# Redesigning a nanobody against a putative lumazine-binding protein

The target is a putative lumazine-binding protein from Palleronia, possibly a single domain of it: MGAEDAARATLEQFIDATARRDLSLMRSLFHADAAFSGRLGQREVVGSIYPFFDHLAQNEVYSTYAARIVALSAAPGCAGARLEQRELFGATWDTFLHLRDGPEGWQITAMLSCPRA

The starting binder is a nanobody, numbered sequentially along its chain: QVQLQESGGGLVQAGGSLRLSCAASERISDFGAVGWFRQGPGKEREFAAAITAVLGGTYYADSVKGRFTISRDNDKNTVYLQMNSLKPDDTAVYYCAASGWYSGSLIGRLEFYDYWGQGTQVTVSS

Predicted starting complex, target first:
């Protein structure tokens, strides 16, 4: 499985964990020191990933949620992706992710989440 | 631009088997999901089976679970539907469909799929 395919597999797990609000799976997809920036509810966040996990734990994800990979660029051991996520926390999002291959497999190291109007 | 071509349909006696193929003009891994729908005489088009393109997660309608198996061959850009223990009620036009979207809860809905093949007829005689 090449880097692009491995990154897509991680992104599919991220999407599934979002849809099912599977916090255990979601946490396992991220590096322990992963970063987050973007909007969570009414507040802007620049820091660690943990406020995002808290937000997912506190807000519903409805059965109308869907996502698509808008762009994926992979190199040996790393990747960057842009997702479109619809029907999530009352909005549609552009979500940017950085991924790397490490000792525990591919993990997300950074997430930037931007709402669309 | 995306083209899906079904093959493998035909006439088979009840209890028999058929294998349907869906060849895609693009890599199967470039879609979020690929699936099969069917439309029997006088019925609405309904979900049969789907597979997620990279992780290979499989989903089945209750009416075919245990008898149908969806699989893929990424080298050939092809998705297969192995249909065993066929019944007259399985008589339908079978459509291959693909979606650029990922959703486990929507994977069985017609509206989730963006691209459709022209269909292949399966007829199961008693």
């Amino acid at each position: 499985m090449g880097a692009e395919d491995a990154a897509r597999a991680t992104l599919e797990q991220f999407i599934d964990a979002t849809a099912r609000r599977d916090l255990s799976l979601m946490r396992s997809l991220f590096h322990a020191d992963a970063a987050f920036s973007g909007r969570l509810g009414q507040r802007e966040v620049v820091g660690s990933i943990y406020p995002f996990f808290d937000h997912l734990a506190q807000n519903e994800v409805y059965s109308t949620y869907a996502a698509r990979i808008v762009a994926l660029s992979a190199a040996p051991g790393c990747a960057g992706a842009r997702l479109e996520q619809r029907e999530l926390f009352g909005a549609t999002w552009d979500t940017f992710l950085h991924l790397r291959d490490g000792p525990e497999g591919w993990q997300i190291t950074a997430m930037l989440s931007c709402p669309r109007a | 631009q995306v083209q899906l071509q079904e093959s493998g349909g035909g006439l088979v006696q009840a209890g028999g088997s058929l294998r349907l193929s869906c060849a895609a003009s693009e890599r199967i891994s470039d879609f979020g999901a690929v699936g099969w729908f069917r439309q029997g005489p006088g019925k609405e088009r309904e979900f049969a089976a789907a597979i997620t393109a990279v992780l290979g997660g499989t989903y089945y309608a209750d009416s075919v679970k245990g008898r149908f198996t969806i699989s893929r061959d990424n080298d050939k850009n092809t998705v297969y539907l192995q249909m065993n223990s066929l019944k007259p009620d399985d008589t339908a036009v079978y459509y291959c469909a693909a979606s650029g979207w990922y959703s486990g809860s929507l994977i069985g809905r017609l509206e989730f799929y963006d691209y459709w093949g022209q269909g292949t007829q399966v007829t199961v005689s008693s």

Every structure and every change in binding described here is a computational prediction that no measurement has confirmed.

## W101S+Y102D

What happens when two aromatic residues in the binder's CDR3 become small and polar? Trp101 lies against the target's Ala66, Ala67, Arg68, Glu84 and Arg86. Tyr102 touches the target's Glu12, Ile15 and Ile69, hydrogen-bonds to Glu12, and pairs its backbone with Ala67.

The variant scores below the starting design, which remains the running best. It has no reliably predicted placement on the target. Losing two broad rings probably removes much of the packing, though this trial cannot divide the blame between them.

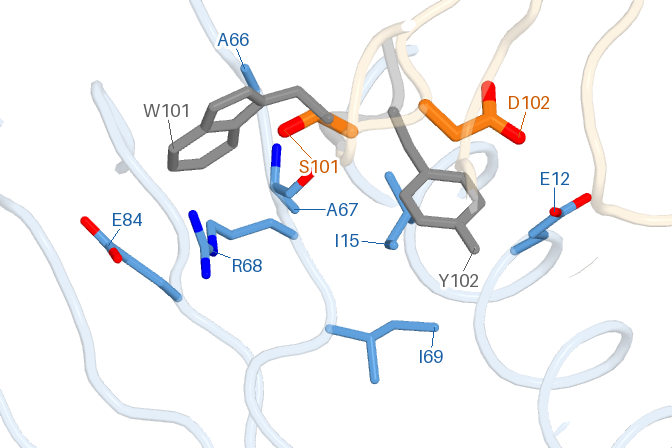
W101S+Y102D is overlaid on the earlier pose near the target's Glu12, Ile15 and Ala66 to Ile69, with old side chains gray, new ones orange and target residues blue. The close-ups each come from a single predicted structure, whose polar contacts are dashed; the discussion ignores those that don't recur across predictions.

## G104L

What does a side chain do at CDR3 position 104, where glycine makes no lasting contact with the target?

Leucine scores above the starting design, giving a new running best. It rests against the target's Arg20. Arginine has a hydrocarbon stem beneath its charged tip, and covering that stem is a likely source of the gain.

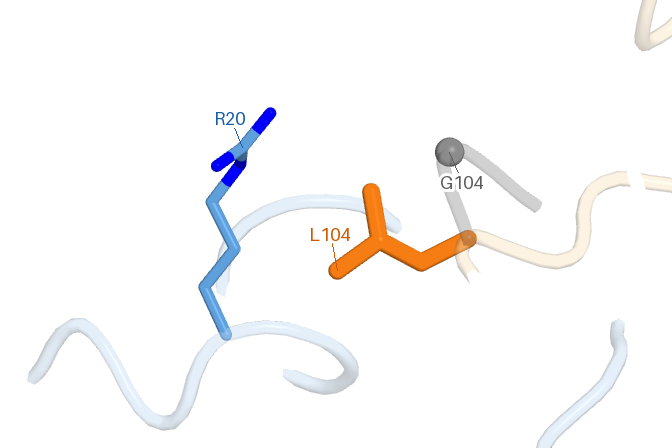
G104L is shown with the target's Arg20.

## Y102P+S103L

Can proline and leucine stand in for the next residues after Trp101 in the binder's CDR3? In the running best, Tyr102 touches the target's Ile15, hydrogen-bonds to Asp16 and pairs backbones with Ala67. Ser103 sits against the target's Ala66 and hydrogen-bonds to the backbone of Tyr65.

This pair scores far below the running best and yields no dependable pose. Proline lacks a backbone NH and could disrupt the pairing with Ala67, while leucine lacks serine's hydroxyl. Either replacement, or both, could be responsible.

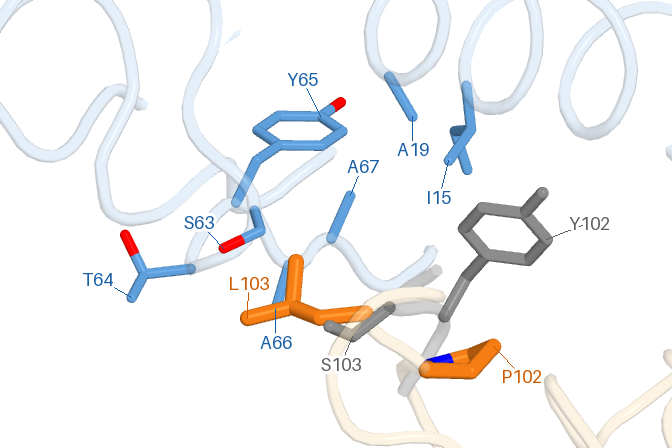
Y102P+S103L is overlaid on the earlier pose beside the target's Ile15, Ala19 and Ser63 to Ala67.

## W101N

How does asparagine do in place of the binder's Trp101, which spans the target's strand residues Ala66 to Arg68, Glu84 and Arg86?

The design scores far below the running best, and its position on the target becomes uncertain. This time the replacement is isolated. An amide can form hydrogen bonds, but it probably cannot match the flat surface that an indole ring presents to alanines and long charged side chains.

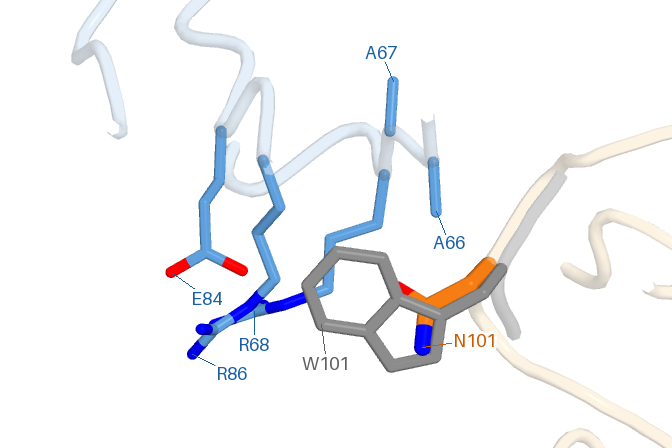
W101N is shown with the target's Ala66, Ala67, Arg68, Glu84 and Arg86.

## V54A+L104Y

What follows from shrinking one binder residue while enlarging another? Val54 in CDR2 touches the target's Glu12 and Asp16, with a backbone hydrogen bond to Glu12. Leu104 in CDR3 touches the target's Arg20.

Together the replacements score above the running best, and both are carried forward. Ala54 keeps the backbone bond and lies against Arg8 and Glu12, while Tyr104 covers Ala19 as well as Arg20. The binder's Asp30 also comes near the target's similarly charged Glu4. Wider coverage by the ring or a closer fit of CDR2 may explain the gain, but neither replacement is tested alone.

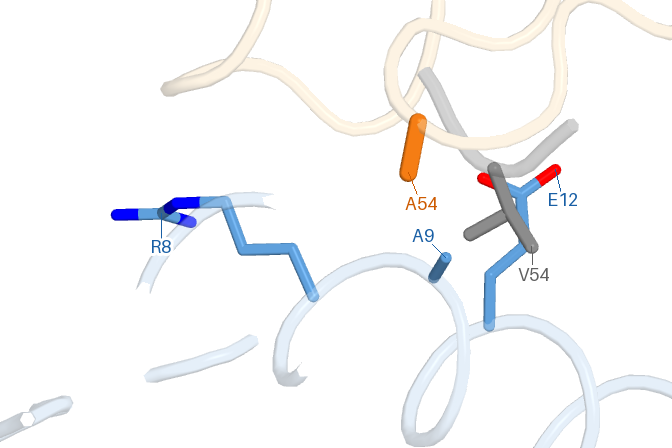
V54A is shown near the target's Arg8, Ala9 and Glu12, with the old binder overlaid on the new pose.

## W101G

And if the binder's Trp101, still resting on the target's Ala66 to Arg68, Glu84 and Arg86, has no side chain at all?

Glycine scores far below the running best, with no trustworthy pose. Serine, asparagine and glycine all remove the large ring, which suggests that it anchors CDR3 on the target's strands.

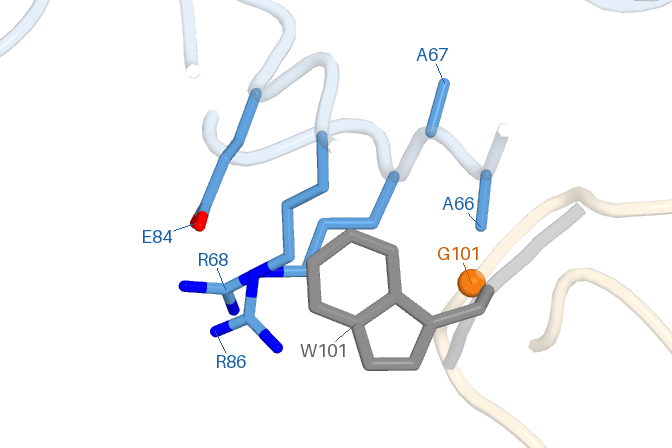
W101G is overlaid on the earlier pose at the target's Ala66 to Arg68, Glu84 and Arg86.

## S105T

How much can one methyl group matter? Ser105 in the binder's CDR3 touches the target's loop residue Ser63 and hydrogen-bonds to its backbone.

Threonine scores far above the running best and takes over that role. It makes the same contacts as serine, so these do not explain the gain. One possibility is that its branched side chain steadies the loop while preserving the hydroxyl.

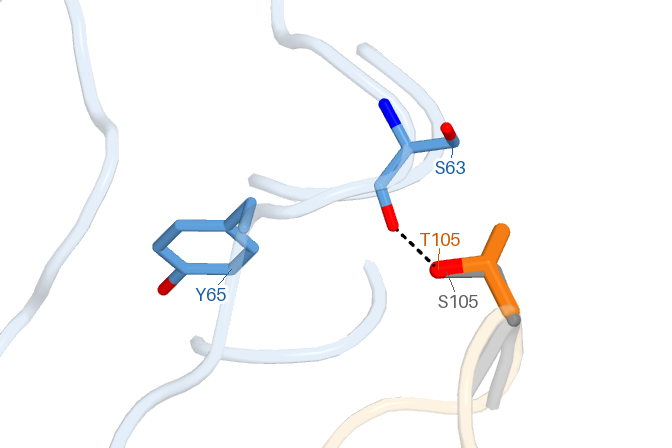
S105T is shown with the target's Ser63 and Tyr65.

## A53D

What does an aspartate do at CDR2 position 53, where alanine only grazes the target's Glu12?

It scores far below the running best. Asp53 presses against Glu12, bringing two negative charges together. The binder's Thr52 and Ala54 lose their hydrogen bonds to Glu12, and Ala54 loses contact with Arg8. New links appear from the binder's Arg27 to the target's Asp5 and from Tyr102 to Glu12, but repulsion and the disturbance of CDR2 seem to outweigh them.

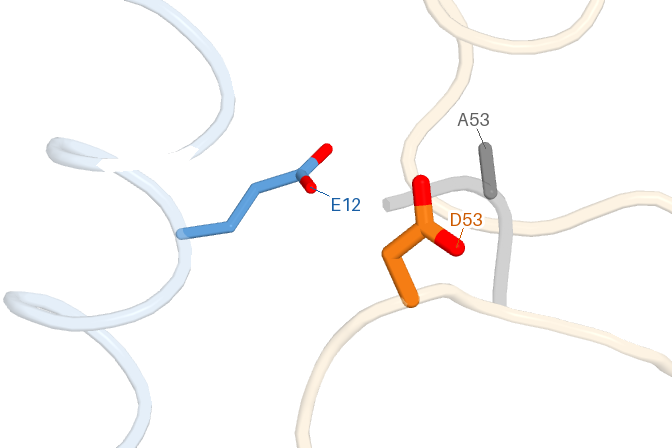
A53D is shown with the target's Glu12, with the old binder overlaid on the new pose.

## L55G

Can glycine take the place of Leu55 in the binder's CDR2? The leucine lies on the target's helix at Ala9, Glu12 and Gln13, and its backbone hydrogen-bonds to Glu12.

The result scores far below the running best. Gly55 just brushes Glu12, and the backbone bond is gone along with the packing. The side chain probably both covers the helix and holds the backbone where it can bond.

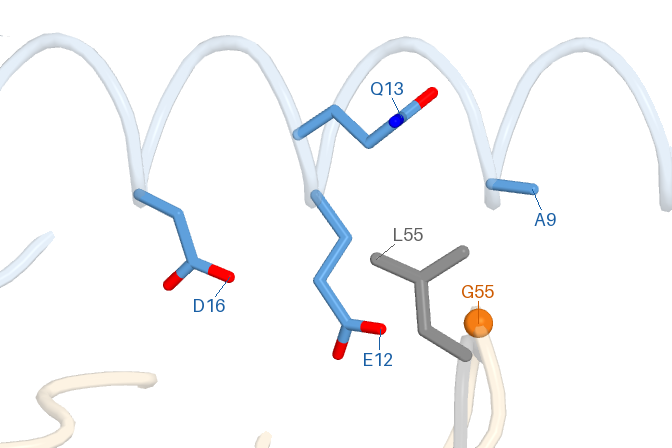
L55G is shown with the target's Ala9, Glu12, Gln13 and Asp16.

## G56I

What about isoleucine at the neighboring Gly56, a CDR2 residue with no persistent target contact?

This variant scores far below the running best. Ile56 makes no persistent contact either, so the interface offers no direct explanation. Glycine may permit a turn in the loop that a branched residue cannot easily adopt.

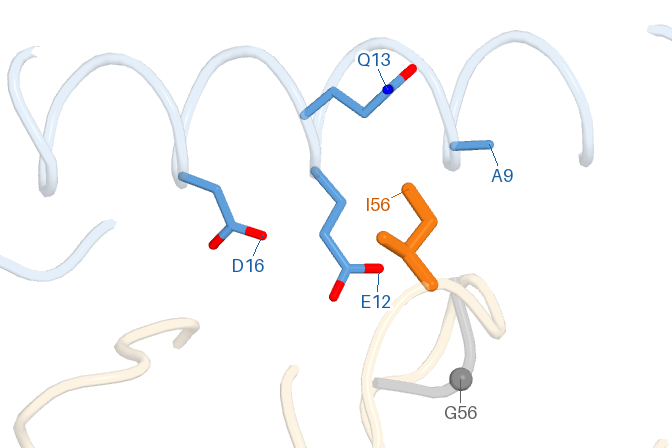
G56I is shown with the target's Ala9, Glu12, Gln13 and Asp16.

## Y104E

The binder's Tyr104 lies over the target's Ala19 and positively charged Arg20. How does a negatively charged glutamate fare there?

Glu104 scores far below the running best, and no convincing pose emerges. A salt bridge might seem available, but the target's acidic Asp16 is also nearby. Since leucine and tyrosine both pack here, this patch appears to prefer nonpolar surface to an opposite charge.

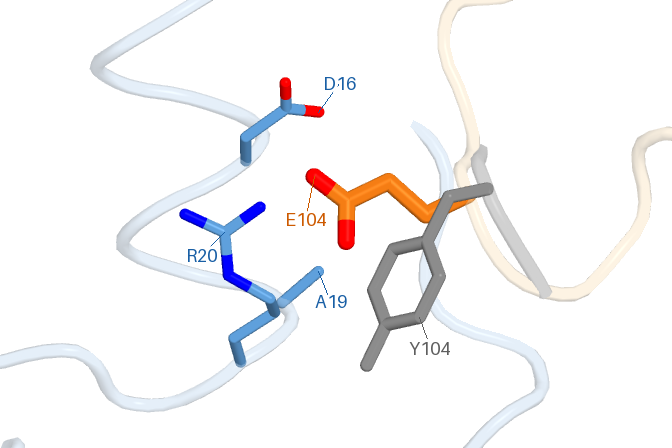
Y104E is overlaid on the earlier pose beside the target's Asp16, Ala19 and Arg20.

## S103G+L106K

What happens when CDR3 gives up a hydroxyl and gains a positive charge? The binder's Ser103 touches the target's Ala66 and bonds to the backbone of Tyr65, while Leu106 rests on the target's Thr64.

The combination scores far below the running best. Gly103 has only a faint contact with Tyr65, although Lys106 stays on Thr64 and adds a hydrogen bond to its backbone. The binder also gains an Arg27 salt bridge to Asp5 and a Tyr102 hydrogen bond to Glu12. However, CDR2 loses the Thr52 bond to Glu12, the Ala54 contact with Arg8 and the Leu55 contact with Ala9. The whole binder may have shifted, and the effects of the two replacements cannot be separated.

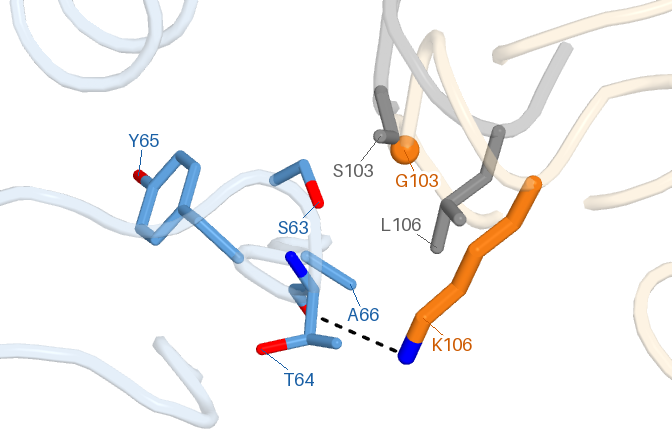
S103G+L106K is shown with the target's Ser63, Thr64, Tyr65 and Ala66.

## L55I+Y104F

Are close chemical relatives interchangeable? The binder's Leu55 touches the target's Ala9, Glu12 and Gln13 and bonds to Glu12 through its backbone, while Tyr104 covers Ala19 and Arg20.

Isoleucine and phenylalanine together score below the running best. All those contacts survive, leaving the drop unexplained. The altered branching at 55 or the missing hydroxyl at 104 could matter.

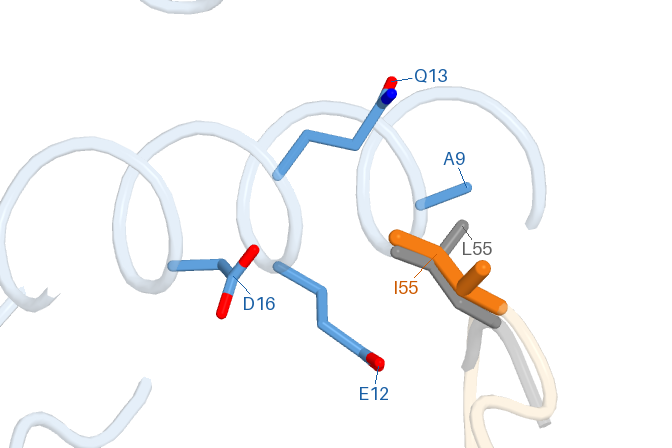
L55I is shown with the target's Ala9, Glu12, Gln13 and Asp16.

## G57R

What does arginine do at CDR2 position 57, another glycine without a stable contact to the target?

The design scores above the running best and replaces it. Arg57 forms a salt bridge with the target's Asp16. A long, positive side chain probably suits this face of the helix, which carries both Glu12 and Asp16.

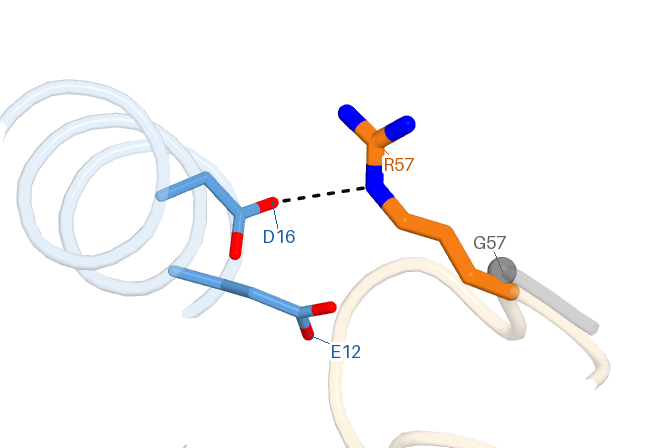
G57R is shown with the target's Glu12 and Asp16.

## T52L

Can the larger, nonpolar leucine substitute for Thr52 in the binder's CDR2, which touches the target's Glu12 and hydrogen-bonds to it?

Leucine scores far below the running best. It keeps no consistent contact with the target. The likely cost is the loss of a hydroxyl that partners the Glu12 carboxylate, with no new packing to compensate.

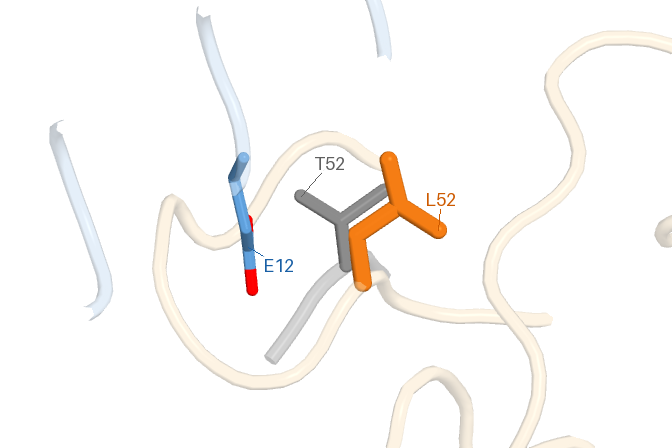
T52L is shown with the target's Glu12.

## A54D

The binder's Ala54 touches the target's positive Arg8 and negative Glu12, and bonds to Glu12 through its backbone. How does aspartate fare between the two charges?

It scores far below the running best. Asp54 retains these contacts but forms no salt bridge with Arg8, and its charge sits close to Glu12. The binder's Thr52 also stops packing against Glu12. As at position 53, repulsion is the likely cause.

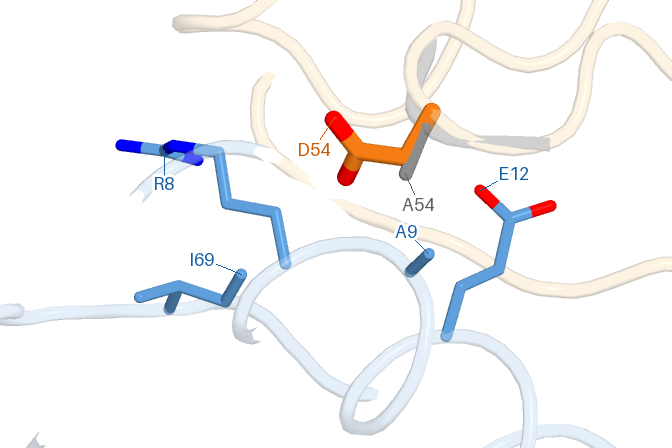
A54D is shown with the target's Arg8, Ala9, Glu12 and Ile69.

## The final design and what the target favors

The best design overall carries V54A+G57R+G104Y+S105T, scores far above the start, and has a confidently predicted interface.

Its sequence is: QVQLQESGGGLVQAGGSLRLSCAASERISDFGAVGWFRQGPGKEREFAAAITAALGRTYYADSVKGRFTISRDNDKNTVYLQMNSLKPDDTAVYYCAASGWYSYTLIGRLEFYDYWGQGTQVTVSS

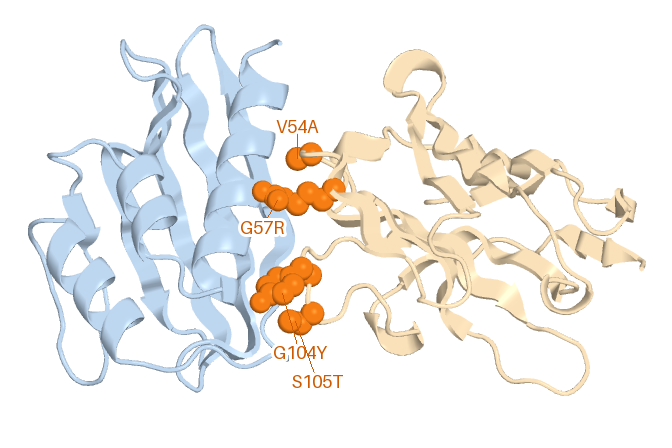
The whole final complex is shown with the target pale blue, the binder pale orange, and side chains that differ from the start as orange spheres.

On the target's helix, the predictions favor surrounding Glu12 with hydrogen-bond donors: the binder's Thr52 hydroxyl and the backbones of residues 54 and 55. They favor small, neutral residues at 53 and 54, leucine at 55 over Ala9, glycine at 56, and arginine at 57 to meet Asp16. In CDR1, Arg27 and Asp30 form modelled salt bridges with the target's Glu4 and Arg8, though each also lies near a like charge and neither is tested.

In CDR3, the predictions favor a large aromatic residue at 101 on the target's strands, and a bulky, uncharged one such as tyrosine at 104 over Ala19 and Arg20. Threonine is preferred to serine at 105, where it bonds to the backbone of the target's Ser63. The binder's Tyr102, Ser103 and Leu106 complete the surface against Ile15, Ile69 and Thr64 to Ala67, but the evidence for keeping them comes only from paired replacements.

Predicted binding suffers when acidic residues approach Glu12 or occupy position 104, when Trp101 or Leu55 loses its bulk, and when large nonpolar side chains replace Thr52 or Gly56.